# Side-chain swaps in a minibinder against a HEPN domain protein

The starting design is an 86-residue helical minibinder that sits against its target using helix 1, helix 4 and the loop leading into helix 4. The target is a HEPN domain-containing protein from Micrococcaceae, possibly just one domain of it.

Target sequence: MINILRSSSPWGDSSVVQSGIALEALGYLIDVNKNDGTSLNRRKQMNFKPGLRVILADMKIHPLVDVDDWIERADAAYMSAKHPDRAALDSLEVLNTLRENLLVLRFWVALELGAKPKSLMAGLETDRLGSEFVPVE

Starting binder: SSERLERVLRRILRRLSSFGSADLSPEERRRFVEDFRRRYREAGGEVSPLLEREIRRLARQPISLLFRSDVVLDLFIEFLVAIERE

The two are predicted to dock like this:
Amino acid sequence: MINILRSSSPWGDSSVVQSGIALEALGYLIDVNKNDGTSLNRRKQMNFKPGLRVILADMKIHPLVDVDDWIERADAAYMSAKHPDRAALDSLEVLNTLRENLLVLRFWVALELGAKPKSLMAGLETDRLGSEFVPVE
Amino acid sequence: SSERLERVLRRILRRLSSFGSADLSPEERRRFVEDFRRRYREAGGEVSPLLEREIRRLARQPISLLFRSDVVLDLFIEFLVAIERE
Repeated sequence: MINILRSSSPWGDSSVVQSGIALEALGYLIDVNKNDGTSLNRRKQMNFKPGLRVILADMKIHPLVDVDDWIERADAAYMSAKHPDRAALDSLEVLNTLRENLLVLRFWVALELGAKPKSLMAGLETDRLGSEFVPVE
Repeated sequence: SSERLERVLRRILRRLSSFGSADLSPEERRRFVEDFRRRYREAGGEVSPLLEREIRRLARQPISLLFRSDVVLDLFIEFLVAIERE
């Protein structure tokens, strides 16, 4: 059984950067392969926030409570982690954002591997009951 | 089962084919295969010659860029091992 919310809890700038890089690349690949690059900027690059919207649109379902809030927090956390001379973000907010980044990535991968949407949503409810992280609702 | 795992991997390759080649160099592809083999066994999976062949094919697809992230690679392997055990 795959437990989406049971990943190890070490978090910090490195984990946020790794998940951000994955999200950035995924948004690009989805757009180029499925949408003919319509969300790329004039330089044929994917900006971070549009890329997150591309990912969510491709999934049909998602594990997030507030998509727009997540997009803003994920962008802020990624930019803060990449530029350490900026003001530090609250540690709990960074942890919740990392959890949400990982949930989106897990959902996308599972759907591509053929997981049923109903099974993913049911698993999310079960994991929320056992998780030490703040749930995304 | 190994047969279900192979079908899933082949489906992914078909769905995610793109124009152009993957950006990984031959050396990066070798490292991806070696890292995959190691992590797959650590997760409790069995690396068959057919699984290795499909992973080598995957390394030539643009989707393999995601696997530069250890987070994504570990997620992918976790799901594949779960499918194998089904």

On binder helix 1, R11 hydrogen-bonds to the backbone of target L113, and I12 rests against that leucine. Binder R15 meets target E112 through a salt bridge and a backbone hydrogen bond. In the loop, I63 leans on target W108, while L66 covers target A25, L26 and L29.

Along binder helix 4, V72 touches target L105, L75 lies across target L105 and R106, and F76 meets target L113. Binder E78 pairs its charge with target R106, and F79 spreads over target R106, V109, A110 and L113.

All structures and binding effects here are computed, not measured. Each variant is built from the best design so far and compared with it.

## I63->V/L66->M/F79->W

The I63->V/L66->M/F79->W variant is predicted to perform worse than the starting design, which stays in place. It shortens the side chain on target W108, puts a more flexible one by target L26 and L29, and enlarges the ring over target V109 and A110. Lost packing or crowding could be responsible, but no reliable bound structure emerges to settle it.

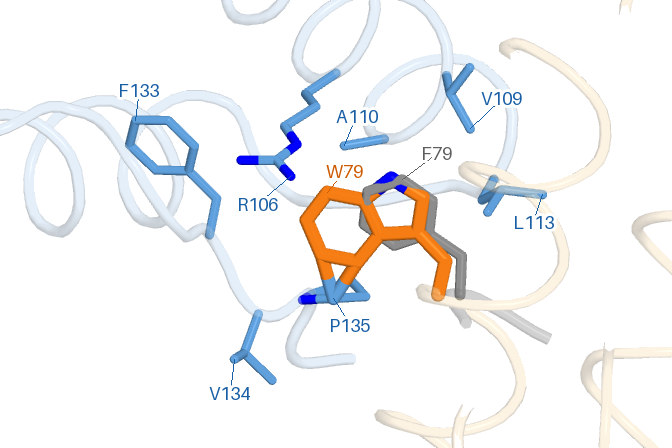
Binder F79->W near target R106, V109, A110 and L113, with the old side chain gray, the new one orange and target residues blue. Dashes in these pictures mark polar contacts in a single prediction; the text follows the consensus of the predictions, so the two can differ.

## V71->L

The computed verdict on V71->L is essentially unchanged binding. On helix 4, V71 only grazes target Q18 and L102, whereas the longer leucine settles against target S19 and L102. The closer contact brings no clear benefit, so valine stays.

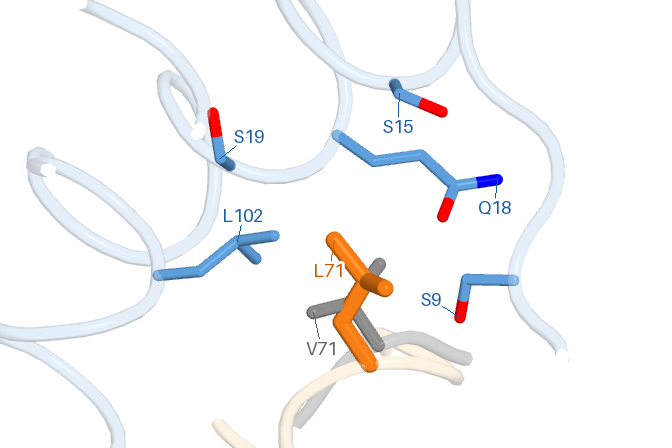
Binder V71->L beside target Q18, S19 and L102.

## V8->F/S17->H/I63->E

The predicted effect of V8->F/S17->H/I63->E on binding is a reduction. On helix 1, V8 originally brushes target L113 and S17 has no stable partner. The variant cannot be placed with confidence, so its new contacts are unknown. Putting a charge where binder I63 meets the ring of target W108 is one plausible cost, and extra bulk at position 8 is another. None of the swaps is kept.

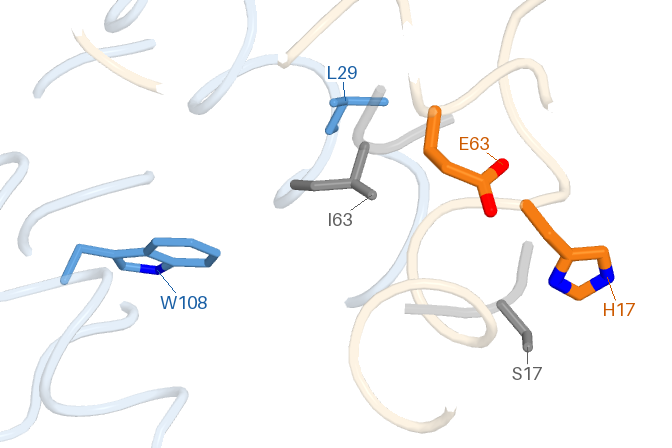
Binder I63->E and S17->H, shown with target L29 and W108.

## S18->P/F79->Q

S18->P/F79->Q roughly matches the best design so far in the predictions. Proline gives up a faint contact between helix 1 and target N33. Glutamine keeps the phenylalanine's packing with target V109 and L113, but not with R106 or A110. Elsewhere, binder F76 picks up target V109, and binder R15 loses its hydrogen bond to the target E112 backbone. Gains and losses may cancel, and the pair is not carried forward.

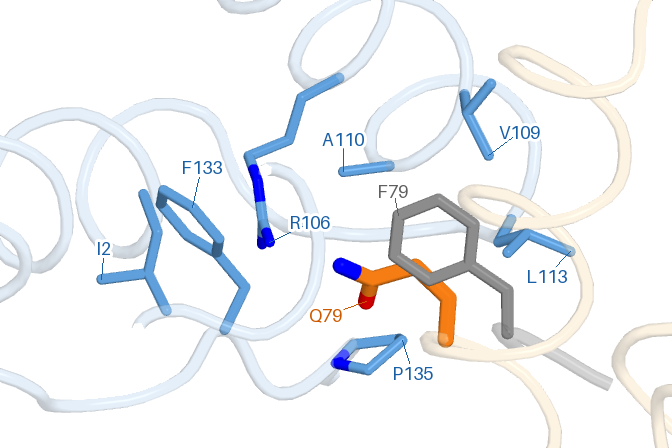
Binder F79->Q facing target R106, V109, A110 and L113.

## V72->L

Against the target, the V72->L variant is predicted to perform better than the best design so far. Valine at this helix 4 position touches target L105, while leucine reaches target A22 instead. An alanine leaves room above its small side chain, and the longer leucine probably fills that room with nonpolar surface. L72 is carried forward.

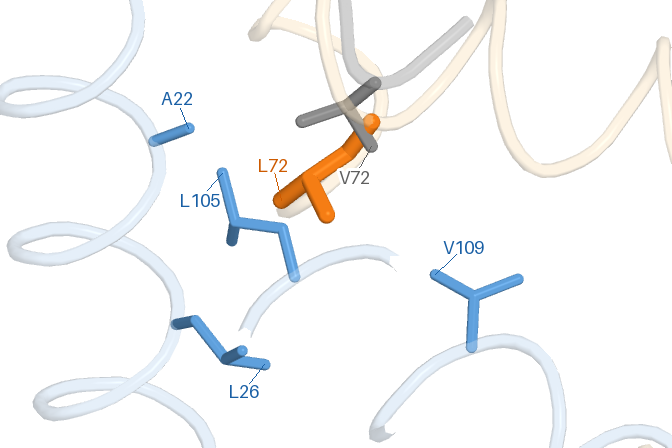
Binder V72->L among target A22, L26, L105 and V109.

## L75->Q

For L75->Q, the modelled verdict is greatly reduced binding. Binder L75 lies against target L105 and R106, and with glutamine there is no dependable bound arrangement. An arginine's stem offers greasy surface much as a leucine does, so a polar amide here may shed water without finding replacement hydrogen bonds. The swap is dropped.

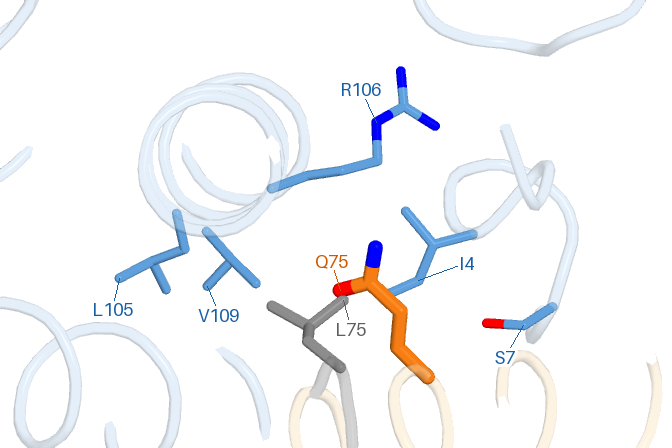
Binder L75->Q next to target L105, R106 and V109.

## R4->A/L75->E

The expected effect of R4->A/L75->E is a large reduction in binding. Binder R4, on helix 1, has no lasting target contact to lose, while L75 again gives up its place on target L105 and R106. No trustworthy complex results. Burying a carboxylate is the likelier problem, even with target R106 nearby, though the swaps are not tested apart. Neither is kept.

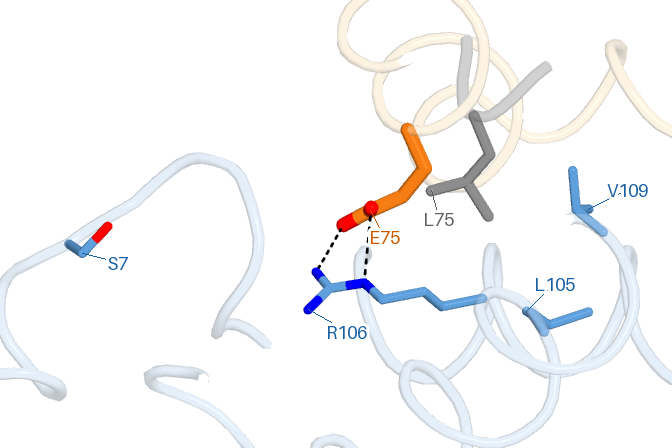
Binder L75->E with target S7, L105, R106 and V109.

## R15->A/E78->D/F79->H

R15->A/E78->D/F79->H is predicted to underperform the best design so far by a wide margin. Going in, binder R15 holds target E112, E78 hydrogen-bonds to target S7, and F79 covers target I4, V109, A110 and L113. The swaps remove a positive charge, shorten an acid and make a ring more polar. Without a credible bound structure, the loss cannot be divided among them, and all are discarded.

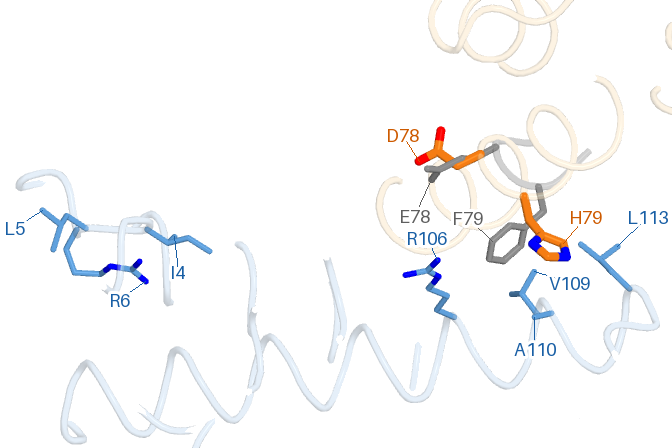
Binder F79->H and E78->D near target I4, R106, V109, A110 and L113.

## L75->I

The L75->I variant is predicted to perform far better than the best design so far. Isoleucine retains target L105 and R106 and adds V109. Binder L72 now also reaches target L105, and binder E86 hydrogen-bonds to the backbone of target M1, although R15 loses its backbone bond to target E112.

Leucine and isoleucine are the same size and similarly greasy, so shape is the likely explanation: branching closer to the backbone seems to fit this patch better. I75 joins L72 in the design.

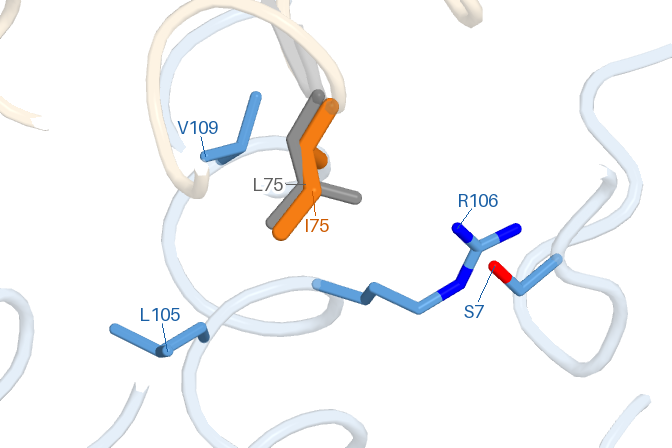
Binder L75->I against target L105, R106 and V109.

## E78->L

The computed verdict on E78->L is sharply reduced binding. At this stage, E78 on helix 4 forms a salt bridge with target R106, and leucine finds no consistent contact in its place. Binder E86 also lets go of target M1. This lone swap suggests that the charged tip of target R106 needs a polar partner, even while hydrophobic packing works right beside it. E78 stays.

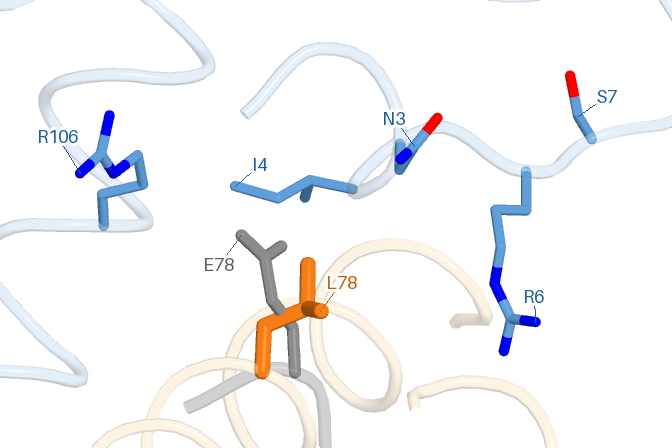
Binder E78->L near target I4, R6, S7 and R106.

## P62->L/E86->L

The modelled effect of P62->L/E86->L is a steep drop in binding. Loop residue P62 skims target L29 and N33, and the binder's terminal E86 packs and hydrogen-bonds with target M1. Neither leucine engages the target.

Binder F19 gains target I30 and W108, and binder L65 gains target L26. However, binder V8 and R11 lose their interactions with target L113, and I63 leaves target W108. The trade appears unfavorable, and both swaps are left behind.

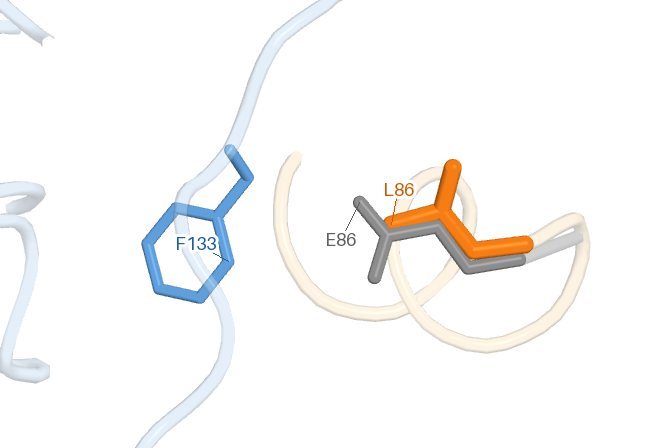
Binder E86->L near target F133, with the old binder laid onto the new pose.

## I12->A/S18->V/E54->F

I12->A/S18->V/E54->F is predicted to outperform the best design so far. On helix 1, alanine trades the isoleucine's packing on target L113 for light contact with target E112 and L113, and V18 begins to brush target N33 and K34. Position 54, on helix 3, has no stable target contact either way.

Binder L80 gains target L113, and binder R15 settles against target E112, though it also nears the like-charged target K34. Binder R11 loses its backbone bond to target L113. A smaller residue at 12 may let its neighbors settle, but the contacts single out no cause. All three swaps are kept.

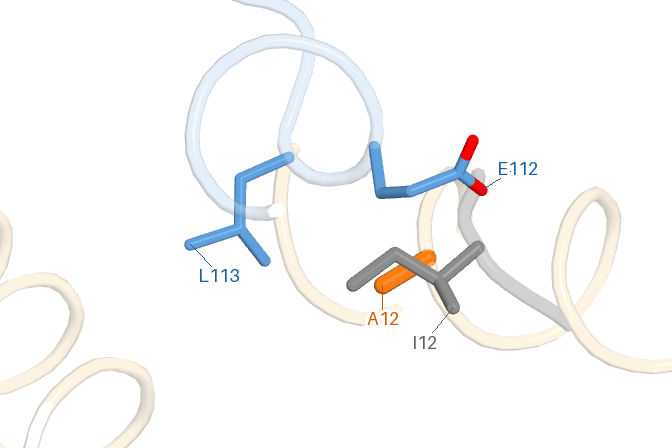
Binder I12->A beside target E112 and L113.

## A12->V/V71->F/I75->V

Against the target, A12->V/V71->F/I75->V is expected to perform far worse than the best design so far. V12 restores packing on target L113, but the bulky F71 only grazes target Q18, where valine sits snugly. V75 keeps target R106 and V109 while losing L105. Binder F79 and I83 also lose target I4 and I2, respectively. A poorer fit along helix 4 is a reasonable reading, and the set is dropped.

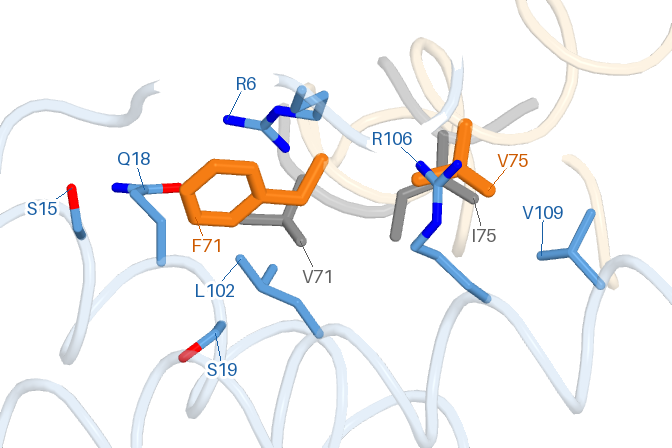
Binder V71->F and I75->V with target Q18, L102, R106 and V109.

## S64->P/F79->Q

The predicted verdict on S64->P/F79->Q is improved binding. Loop position 64 has no regular target contact before or after, although proline may stiffen the loop. At 79, broad aromatic coverage gives way to packing on target V109 and A110, plus hydrogen bonds to the backbone of target R106 and A110.

The binder shifts. Its R11 now bonds to the target E112 backbone and lies on target L113, and its V71 gains target A22, while L80 and I83 release target L113 and I2, respectively. Both swaps go forward. Alongside S18->P, the same glutamine shows neither these hydrogen bonds nor a gain, so any benefit from it probably depends on context.

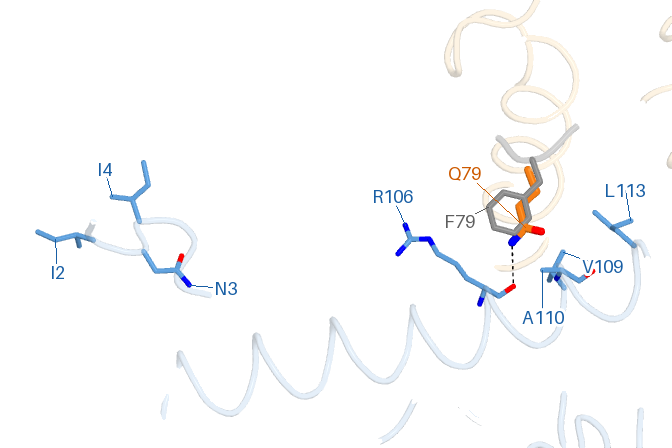
Binder F79->Q among target I4, R106, V109, A110 and L113.

## R11->M/G20->R/Q79->E

The computed effect of R11->M/G20->R/Q79->E is weaker binding. M11 still lies on target L113 and G114 but loses the hydrogen bond to target E112. In a binder loop, R20 gives up glycine's slight touch on target N33. E79 rests on target V109 and L113 without the glutamine's backbone bonds, plausibly because a carboxylate cannot donate to a carbonyl.

As the binder shifts, its R15 exchanges the salt bridge with target E112 for a backbone bond to target L111. Several polar losses could contribute, and nothing is kept.

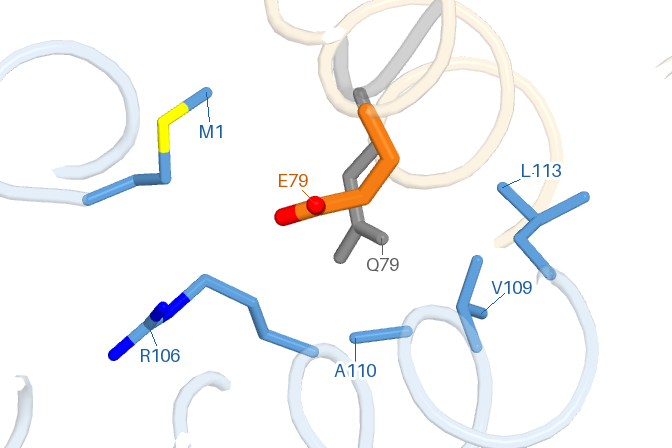
Binder Q79->E near target R106, V109, A110 and L113.

## V71->Y/F76->G/L80->D

V71->Y/F76->G/L80->D falls far below the best design so far in the predictions. Beforehand, V71 sits on target Q18 and A22, F76 covers target V109 and L113, and L80 just reaches target L113. None of the replacements holds a contact, and the binder adopts a different pose. Adding bulk, deleting a ring and introducing a charge together likely spoil the nonpolar face of helix 4. The set is discarded.

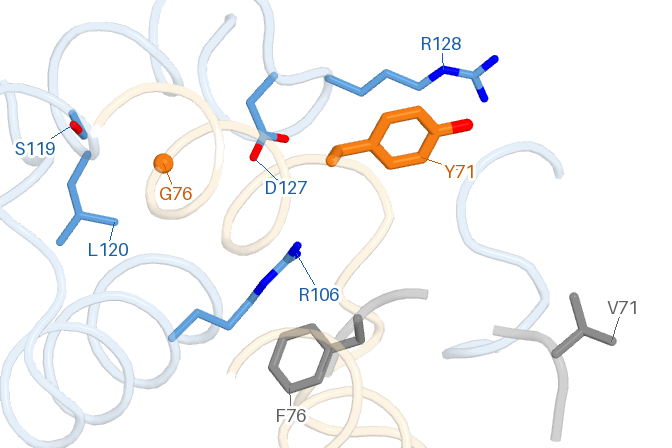
Binder V71->Y and F76->G with target R106, S119, L120, D127 and R128, the old binder overlaid on the new pose.

## L66->N

The L66->N variant is predicted to perform worse than the best design so far. This loop leucine nestles against target L29 and W108, while the similarly sized but polar asparagine engages neither. Binder L80 regains target L113, apparently too little to make up for the lost hydrophobic contact. L66 stays.

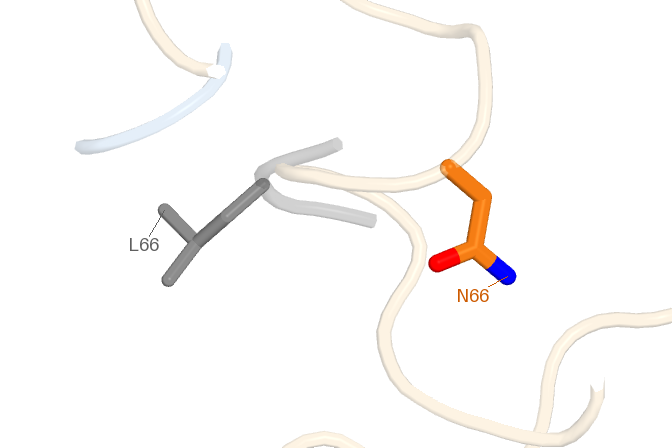
Binder L66->N, with the old binder superimposed on the new pose and no target residue close enough to draw.

## V18->I

The modelled verdict on V18->I is about the same binding. Valine lightly touches target N33 and K34, and isoleucine brushes only N33 as the binder shifts. This helix 1 position seems too peripheral for an extra carbon to matter, so V18 remains.

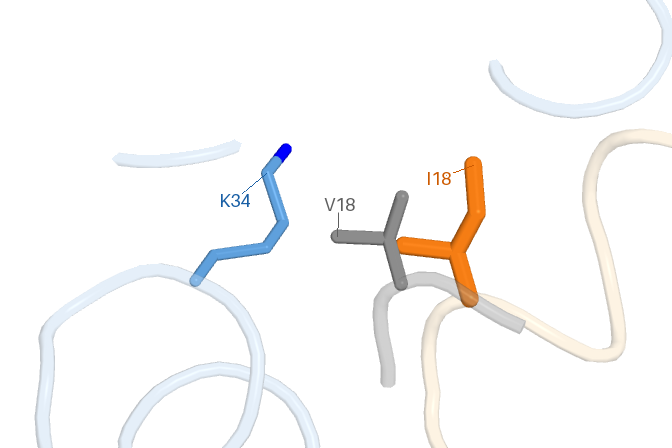
Binder V18->I beside target K34.

## E3->R

The predicted effect of E3->R on binding is roughly neutral. Neither side chain keeps a target contact from the start of helix 1, which probably explains why reversing the charge matters so little, even though the pose moves. E3 is retained.

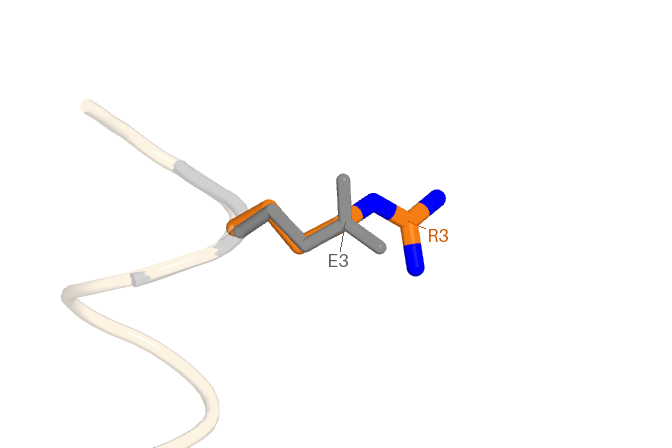
Binder E3->R, with no target residue near enough to show.

## The resulting design

The best design overall carries I12->A/S18->V/E54->F/S64->P/V72->L/L75->I/F79->Q. It is predicted to bind far better than the start, and its interface is modelled with confidence.

Final binder: SSERLERVLRRALRRLSVFGSADLSPEERRRFVEDFRRRYREAGGEVSPLLERFIRRLARQPIPLLFRSDVLLDIFIEQLVAIERE

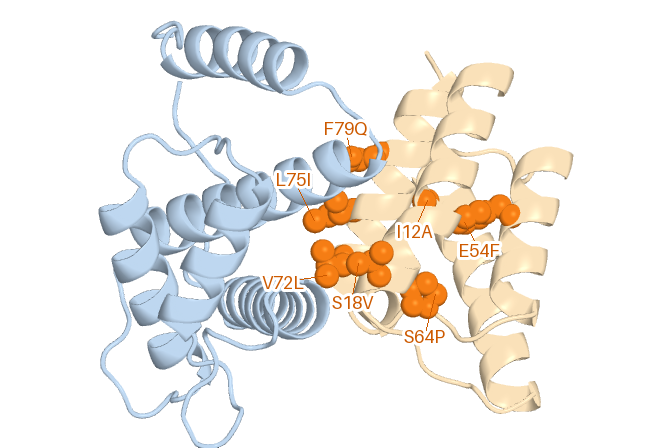
The final complex, with the target pale blue, the binder pale orange and side chains that differ from the start as orange spheres.

## What this target wants from a binder

The predictions favor a closely fitted nonpolar face on binder helix 4, set against target A22, L105, V109 and L113. Isoleucine is the clear preference at binder position 75. Leucine beats valine at 72, although it is not among the final model's main contacts. Valine suffices at 71, and F76 covers target V109 and L113.

Polar residues are favored where they have specific partners. Binder E78 pairs with target R106, and Q79, introduced together with P64, bonds to the target backbone. On helix 1, R11 and R15 engage the backbone and charge of target E112, respectively. The patch around target L29 and W108 favors hydrophobic cover from binder L66, with F19 and L65 alongside.

The predictions argue against polar or charged residues at binder position 75, a greasy replacement for E78, and a polar one for L66. Aromatics at 71, valine at 75, glycine at 76, and tryptophan, histidine or glutamate at 79 also look risky, though each appears only in combination with other swaps.